# Designing a nanobody against a bacterial acylphosphatase

The target was acylphosphatase from Secundilactobacillus paracollinoides: MASQLISVVGRVQGVGFRWSTKRMADELNVTGWVKNERDGTVSVLAQADSETLATFVAGLKRSPSPYAVVDAVHVKPITAPVWHEFNITN

The starting binder was a 118-residue nanobody: QVKLEESGGGLVQAGGSLRLSCAASGSVSSIAFMGWFRQAPGKEREFVADIIIRYGITYYADSVKGRFTIYRDNYKNTVYLQMNSLKPEDTAVYYCNAILLDTLAGYWGQGTQVTVSS

Backbone model:
């Protein structure tokens, strides 16, 4: 079980990205949260085993939303409290 | 490096069916997603369907849900797109796409033409 803080850069706000991210997280059993940032990026905390996290990150780069355009994904391993579900936050 | 080879396109009458295939070769063990996009003349490329290779979880554009099915043959690193109840609006070049796990590198096939006549 690992925790990653992920920053998603691109046309990723106002395009269903957070909802689509939650759907993918729930299907992969990834816990944590997703939120829009004031600078136009989307931040994600993701917790799962390392193989699941690698798949989840690839899904973010591919874009879970058909209307989003993902330019870059930046991943930082972190220590965080354990989350038991995946939430959309503000 | 990953190479993608599409096949199965062609001309079909409305209401008909086609099955597209995309075979991956090269460094295939690191593929996370494989799927299909399409581009009609004068339009932007649009997402059609994809599948998470390891888990078999599938995603579809709303315009194709219930008519198209994506599935995989894990043994041969091949994905298929079964296209049923085809409409003239489905006419496009269909491109296979793959995204790798660690590098996040994307690869595209050269495309296969699907033409649906009324």
């Amino acid at each position: 079980m690992a925790s990653q803080l992920i920053s998603v850069v691109g046309r990723v706000q106002g395009v269903g990205f957070r909802w689509s991210t939650k759907r993918m997280a729930d299907e992969l059993n990834v816990t944590g949260w997703v939120k829009n940032e004031r600078d136009g990026t989307v931040s994600v905390l993701a917790q799962a085993d390392s193989e699941t996290l690698a798949t989840f990150v690839a899904g973010l780069k591919r874009s879970p939303s058909p209307y989003a355009v993902v330019d870059a994904v930046h991943v930082k391993p972190i220590t965080a409290p354990v989350w038991h579900e995946f939430n959309i936050t503000n | 490096q990953v190479k993608l080879e599409e096949s199965g396109g062609g001309l079909v009458q409305a209401g008909g069916s086609l099955r597209l295939s995309c075979a991956a070769s090269g460094s295939v063990s690191s593929i996370a997603f494989m799927g299909w996009f399409r581009q009609a003349p004068g339009k932007e490329r649009e997402f059609v369907a994809d599948i998470i290779i390891r888990y078999g979880i599938t995603y579809y554009a709303d315009s194709v849900k219930g008519r198209f099915t994506i599935y995989r043959d894990n043994y041969k690193n091949t994905v298929y797109l079964q296209m049923n109840s085809l409409k003239p609006e489905d006419t496009a070049v269909y491109y296979c796409n793959a995204i790798l796990l660690d590098t996040l590198a994307g690869y595209w096939g050269q495309g296969t033409q699907v033409t649906v006549s009324s």

Residues are numbered sequentially along each chain, not by an antibody scheme.

The site lay on target helices, where Met24, Leu28, Ala54, Val57, Ala58 and Gly59 offered nonpolar surface alongside polar Thr52 and Thr55, acidic Glu27 and Glu51, and basic Lys61 and Arg62. Every structure and binding outcome here was computed, not measured. Each mutant was built on the running best, initially the starting nanobody.

## 1. Phe33Lys, Arg54Phe, Tyr55Leu, Leu104Phe

This mutant's predicted binding was far weaker than the starting design's. Originally, Phe33 had rested on target Ala58, Gly59 and Arg62, Arg54 had paired with target Glu51, Tyr55 had covered target Leu28 and Thr55, and Leu104 had met target Val57, Ala58 and Lys61. The mutant could not be placed reliably. Lys33 may have repelled target Arg62, but no replacement could be singled out.

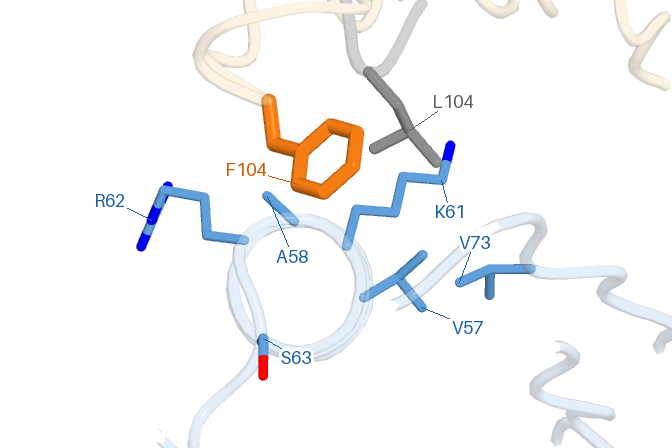
Leu104Phe near target Val57, Ala58 and Lys61, with the old side chain gray, the new one orange and target residues blue. Each close-up shows one of several predicted models, with close polar atoms joined by dashes; a bond that most other predictions lack is treated as absent in the text.

## 2. Val28Thr, Tyr59His

With Val28Thr and Tyr59His, the nanobody became a tighter binder in the prediction, and both were kept. In CDR2, histidine preserved tyrosine's hydrogen bond to target Glu27, while binder position 28, in CDR1, made no consistent contact before or after. The contacts did not explain the gain.

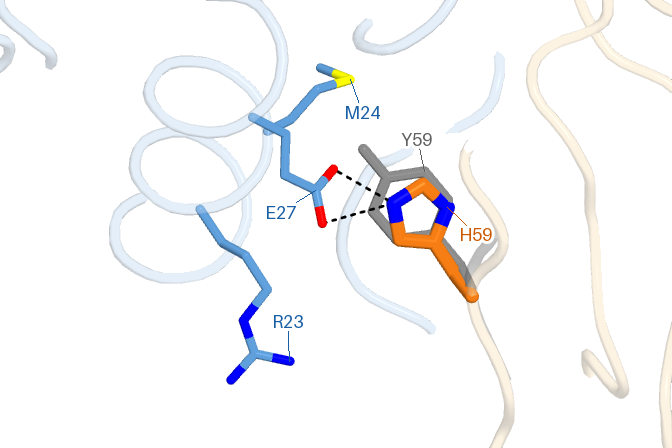
Tyr59His near target Arg23, Met24 and Glu27.

## 3. Phe33Tyr, Tyr55Asp, Asn97Ile, Leu104Gln

Once these replacements were in the sequence, expected affinity was far lower, and no dependable complex emerged. Isoleucine could not reproduce a side-chain hydrogen bond from Asn97 in CDR3 to target Arg62, and the other three replacements made packing residues more polar. Any of them could have contributed.

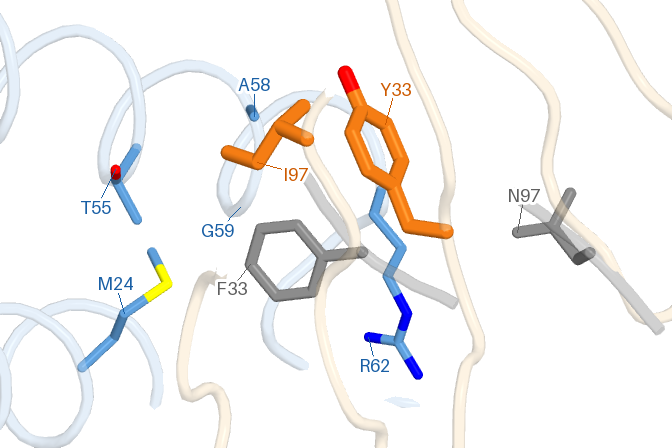
Phe33Tyr and Asn97Ile near target Ala58, Gly59 and Arg62.

## 4. Leu104Val

Leu104Val alone was a large predicted setback. The CDR3 leucine had lain against target Val57, Ala58 and Lys61, whereas the mutant's placement was uncertain. Valine is also hydrophobic but is shorter and branches nearer the backbone, suggesting that reach or shape mattered.

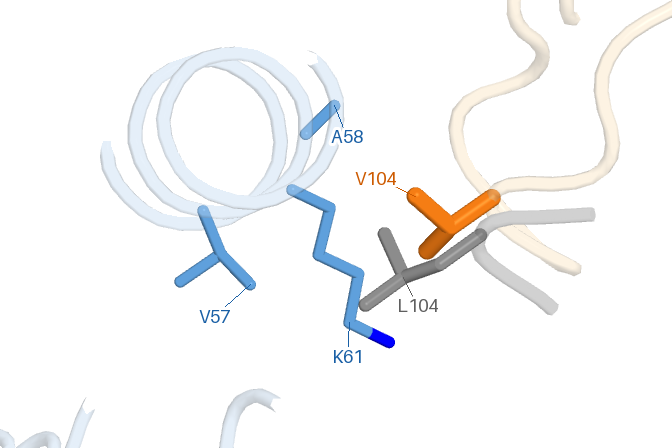
Leu104Val near target Val57, Ala58 and Lys61.

## 5. Ile52Val, Tyr55Leu, Ile99Leu, Leu104Met

This mutant was modelled as a far worse binder than the running best. Ile52 had grazed target Leu28 and Thr55, Tyr55 had covered them and hydrogen-bonded to target Thr52, and Ile99 and Leu104 had packed around target Ala58. No trustworthy arrangement remained. All four new residues were hydrophobic, so that property alone seemed insufficient.

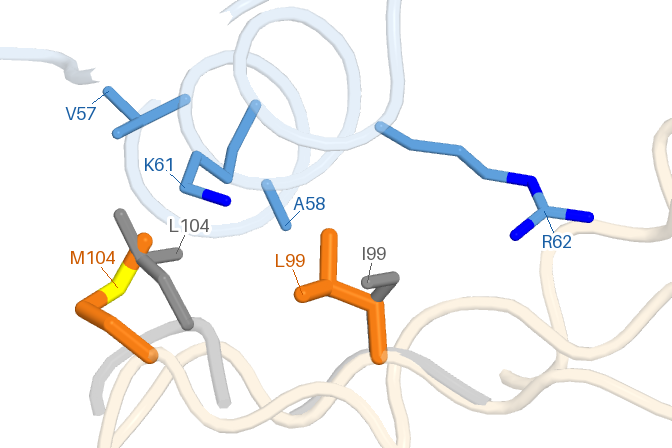
Leu104Met and Ile99Leu, overlaid on the earlier pose, near target Val57, Ala58, Lys61 and Arg62.

## 6. Gly35Gln, His59Ser, Ile99Pro, Leu104Val

These replacements left computed affinity far lower, with no reliable new contacts to inspect. Glutamine added bulk where Gly35 had skimmed target Arg62, serine shortened the partner of target Glu27, and proline constrained CDR3. Leu104Val had caused a large drop by itself, so the cost of the others remained unknown.

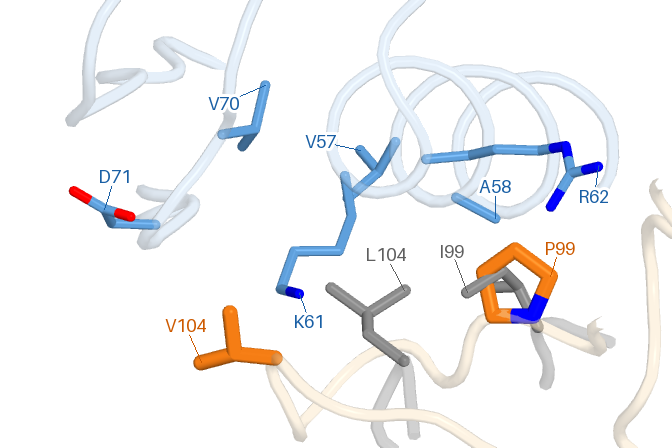
Leu104Val and Ile99Pro, overlaid on the earlier pose, near target Val57, Ala58, Lys61 and Arg62.

## 7. Leu101Lys

The Leu101Lys mutant's predicted binding was stronger, and it became the running best. The CDR3 leucine had touched target Ala54 and Thr55. Lysine kept the Ala54 contact, lay against target Glu51 and formed a salt bridge with it. Its hydrocarbon stem and charged tip probably suited this boundary between nonpolar and acidic surface.

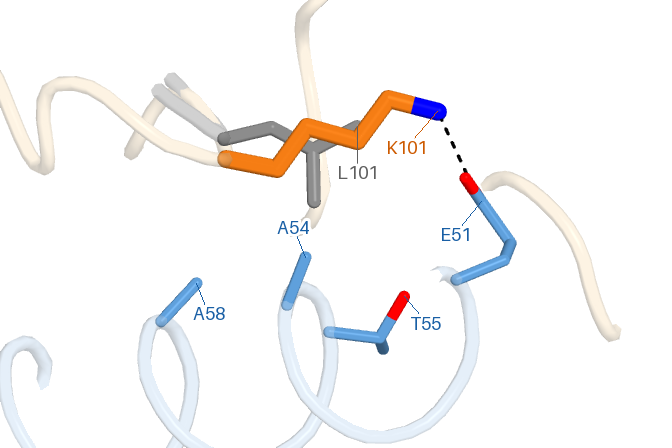
Leu101Lys near target Glu51, Ala54 and Thr55.

## 8. Phe33Asn, Asp50Glu, Leu100Asn, Leu104Tyr

With these replacements, the nanobody became a far weaker binder in the model, lacking a credible position on the target. Phe33 lost the ring that had met target Arg62, and Asp50, that arginine's salt-bridge partner, was lengthened. Leu100 had only brushed target Ala58, while the closely packed Leu104 gave way to a bulky ring. Their effects could not be separated.

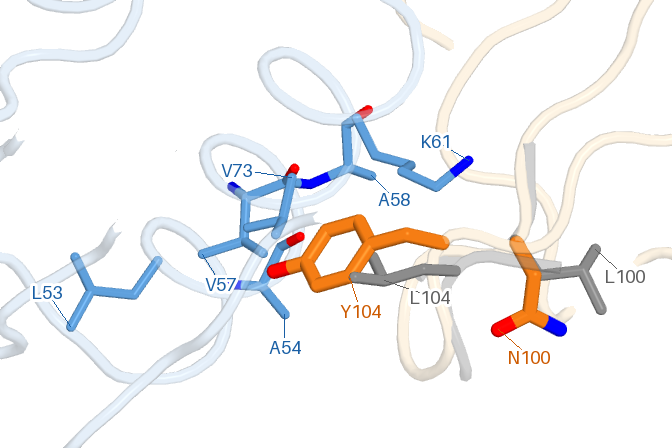
Leu104Tyr and Leu100Asn, overlaid on the earlier pose, near target Val57, Ala58 and Lys61.

## 9. Tyr55Ile

With Tyr55Ile in the sequence, expected affinity was about unchanged, and tyrosine stayed. Isoleucine kept this CDR2 position's contact with target Leu28 but lost target Thr55. New contacts may have compensated: binder Ile52 met target Leu28, and binder Arg54 hydrogen-bonded to target Thr52.

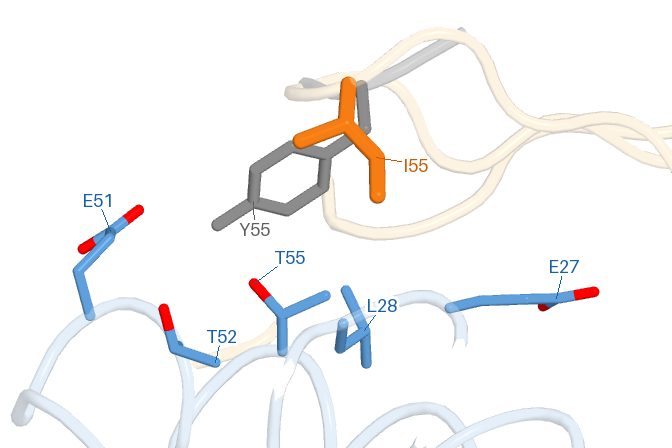
Tyr55Ile near target Leu28, Thr52 and Thr55.

## 10. His59Lys

His59Lys was a neutral change in the prediction and was not kept. Histidine had touched and hydrogen-bonded to target Glu27. Despite its positive charge, lysine merely grazed target Ser63 and Pro64 instead, suggesting that the hydrogen bond was dispensable.

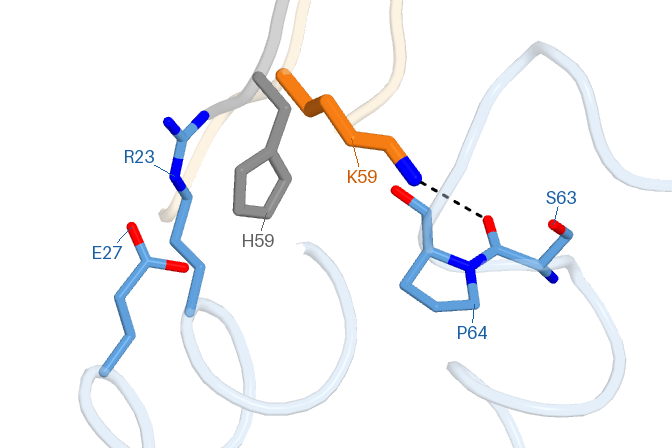
His59Lys near target Glu27, Ser63 and Pro64.

## 11. Ile99Val

The Ile99Val mutant was computed to be a worse binder than the running best. Isoleucine in CDR3 had rested against target Arg62. Valine met both target Ala58 and Arg62, and binder Phe37 also reached that arginine. Losing a methyl group may have loosened the fit, but the contacts did not explain the decline.

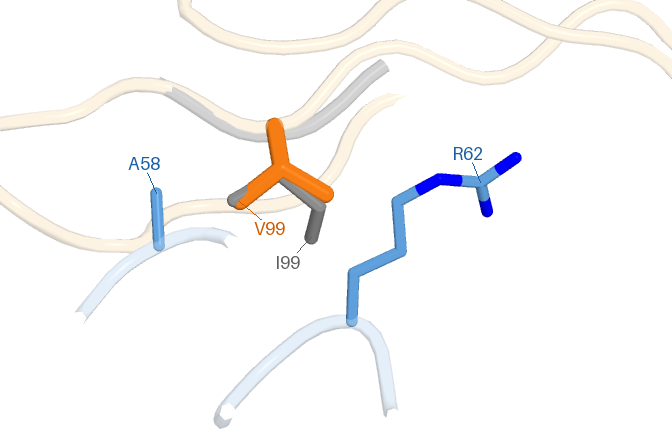
Ile99Val near target Ala58 and Arg62.

## 12. Gly106Glu

Gly106Glu left predicted affinity higher and was carried forward. Neither residue at this CDR3 position held a persistent target contact, although binder Phe37 gained packing against target Arg62, and binder Ile52 against target Leu28. The benefit may have been indirect, through a less flexible loop or longer-range attraction to target Lys61 and Arg62.

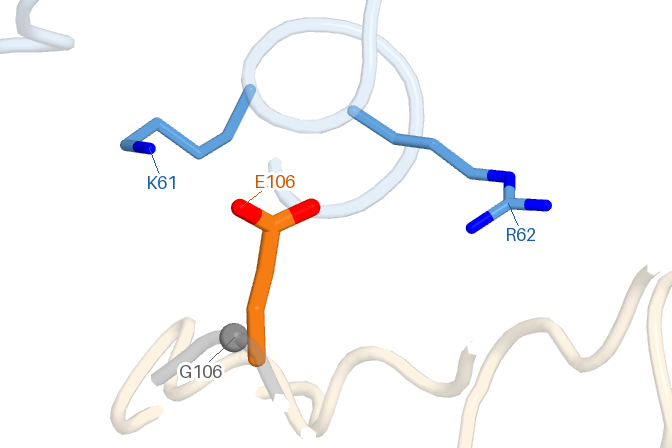
Gly106Glu with target Lys61 and Arg62.

## 13. Leu104Val

When Leu104Val was tried on this newer background, modelled binding was far weaker than that of the running best. Valine touched target Val57, Ala58 and Lys61 just as leucine had, but the recently gained contacts of binder Phe37 and Ile52 disappeared. Having the same neighbours apparently did not ensure the same fit.

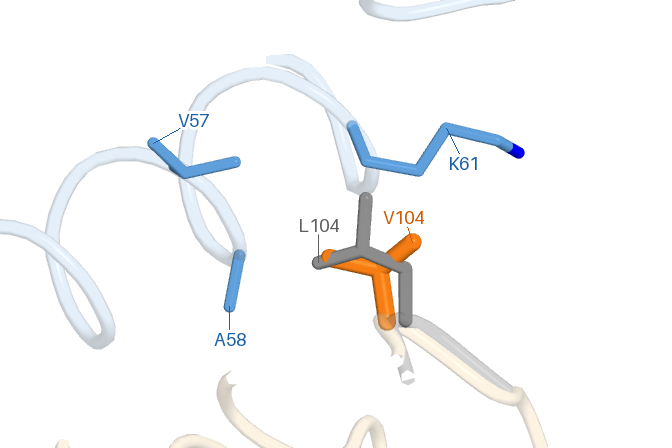
Leu104Val beside target Val57, Ala58 and Lys61.

## 14. Tyr55Phe

With Tyr55Phe, the nanobody was predicted to be neither tighter nor weaker, so the running best stood. Phenylalanine still covered target Leu28 and Thr55 but lost the hydrogen bond to target Thr52. The hydroxyl therefore seemed to add little.

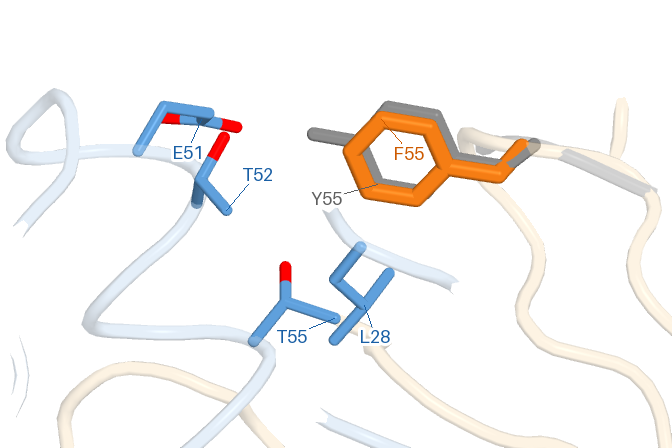
Tyr55Phe near target Leu28, Thr52 and Thr55.

## 15. Arg54Ala

Once Arg54Ala was in place, expected affinity was about the same, and arginine was retained. Alanine gave up this CDR2 position's packing against target Glu51, and binder Tyr55 lost contact with target Thr55. Binder Lys101 may already have been a sufficient partner for the glutamate.

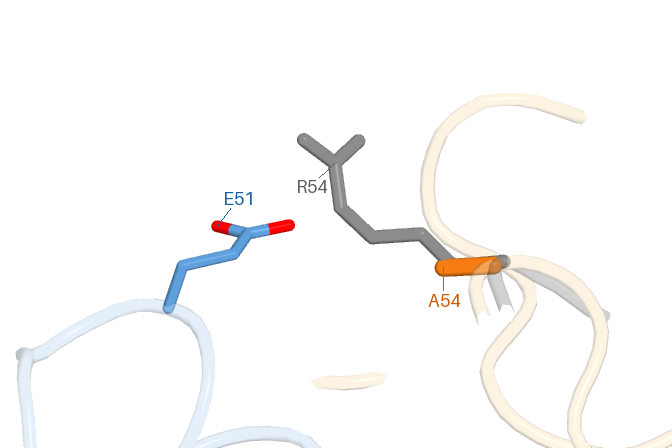
Arg54Ala with target Glu51.

## 16. Phe33Trp, Gly35Pro, Arg54Pro, Ile99Leu

These replacements amounted to a large computed setback and left the complex poorly defined. Phe33, Ile99 and, marginally, Gly35 had all met target Arg62, while Arg54 had touched target Glu51. Crowding around the target arginine and backbone strain from the prolines were both plausible causes.

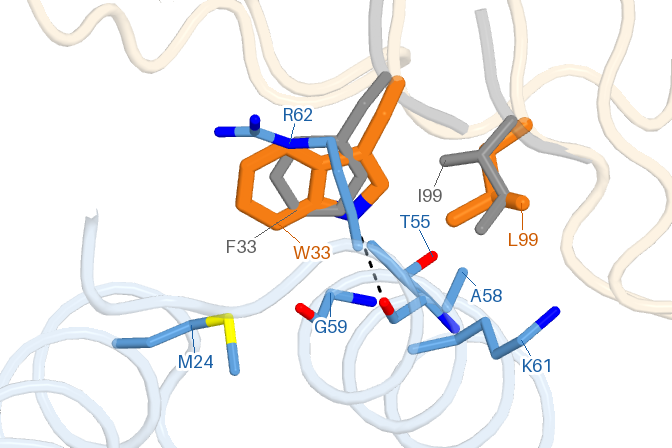
Phe33Trp and Ile99Leu near target Ala58, Gly59, Lys61 and Arg62.

## 17. Met34Val, Tyr55Phe, Leu100Ser, Ala105Ile

This mutant was a better predicted binder than the running best, and all four replacements were kept. Val34 lost methionine's faint contact with target Arg62, and Phe55 held target Leu28 but no longer Thr52 or Thr55. Binder position 100 still brushed target Ala58, and position 105 still had no regular partner. These contacts did not account for the gain, and Tyr55Phe alone had been neutral.

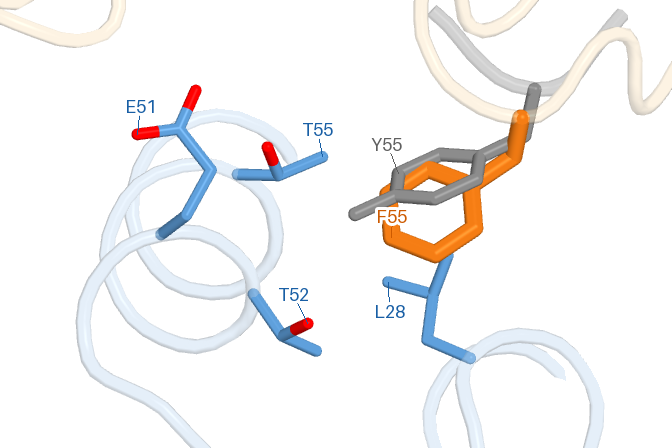
Tyr55Phe with target Leu28, Thr52 and Thr55.

## 18. Ile57Ala

Ile57Ala left modelled affinity lower. The CDR2 isoleucine had lain against target Glu27, which alanine scarcely reached. A glutamate has a nonpolar stem as well as a charge, and covering it probably called for the larger side chain.

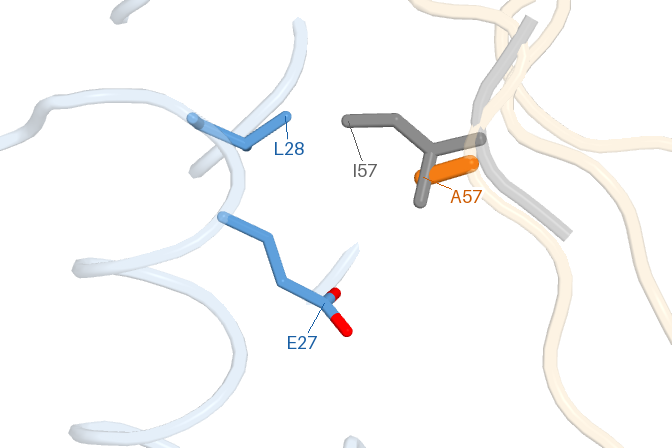
Ile57Ala near target Glu27 and Leu28.

## 19. Arg54Gly, His59Tyr, Lys101Ala, Glu106Tyr

This mutant's predicted binding was weaker than that of the running best. Arg54 and Lys101 had both formed salt bridges with target Glu51, and both bridges vanished, though Ala101 still touched target Ala54. Tyr59 preserved the contacts with target Glu27. Whereas Glu106 had grazed target Arg62, Tyr106 packed against target Lys61 and Arg62 and hydrogen-bonded to their backbone. Target Arg62 also gained a backbone hydrogen bond with binder Asn97 but lost binder Ile99. The missing bridges may have outweighed the additions, although this was not isolated.

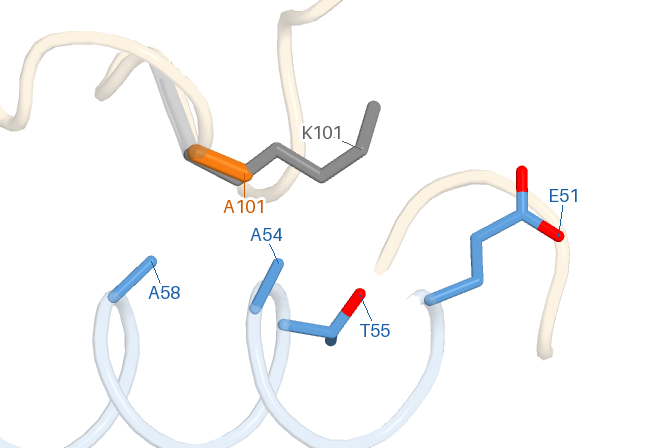
Lys101Ala near target Glu51, Ala54 and Thr55.

## The final design and what the target favors

Mutant 17 was the overall best: QVKLEESGGGLVQAGGSLRLSCAASGSTSSIAFVGWFRQAPGKEREFVADIIIRFGITHYADSVKGRFTIYRDNYKNTVYLQMNSLKPEDTAVYYCNAISKDTLIEYWGQGTQVTVSS

It carried Val28Thr, Met34Val, Tyr55Phe, Tyr59His, Leu100Ser, Leu101Lys, Ala105Ile and Gly106Glu. Its predicted binding was far better than the starting design's, and its interface was modelled with confidence.

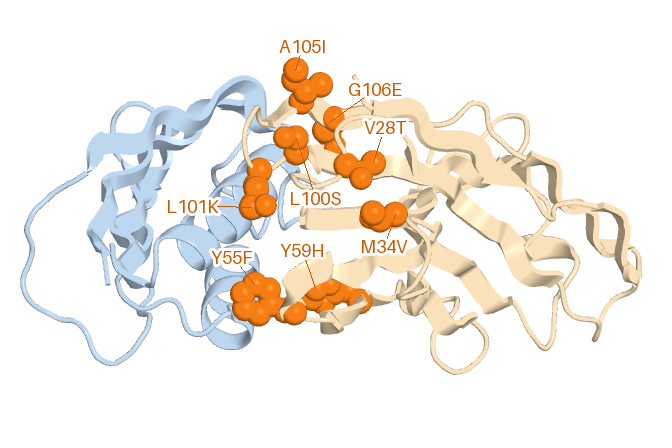
The final complex, with the target pale blue, the binder pale orange and side chains that differ from the start as orange spheres.

The predictions favored a closely fitted nonpolar core, with binder Leu104 on target Val57 and Ala58, and binder Phe33 and Ile99 around target Ala58 and Arg62. Binder Asp50 and Asn97 gave that arginine a salt bridge and a hydrogen bond. The evidence was firmest for Leu104 and Ile99, since the others were replaced only in combinations.

Around this core, the predictions favored lysine at binder position 101 for target Glu51, isoleucine over alanine at 57 for target Glu27, and glutamate over glycine at 106. Binder position 55 accepted tyrosine, phenylalanine or isoleucine against target Leu28, and positions 54 and 59 each tolerated a replacement. The predictions argued against shortening binder Leu104, Ile99 or Ile57, against changing several core residues together and, more tentatively, against leaving target Glu51 without a positive partner.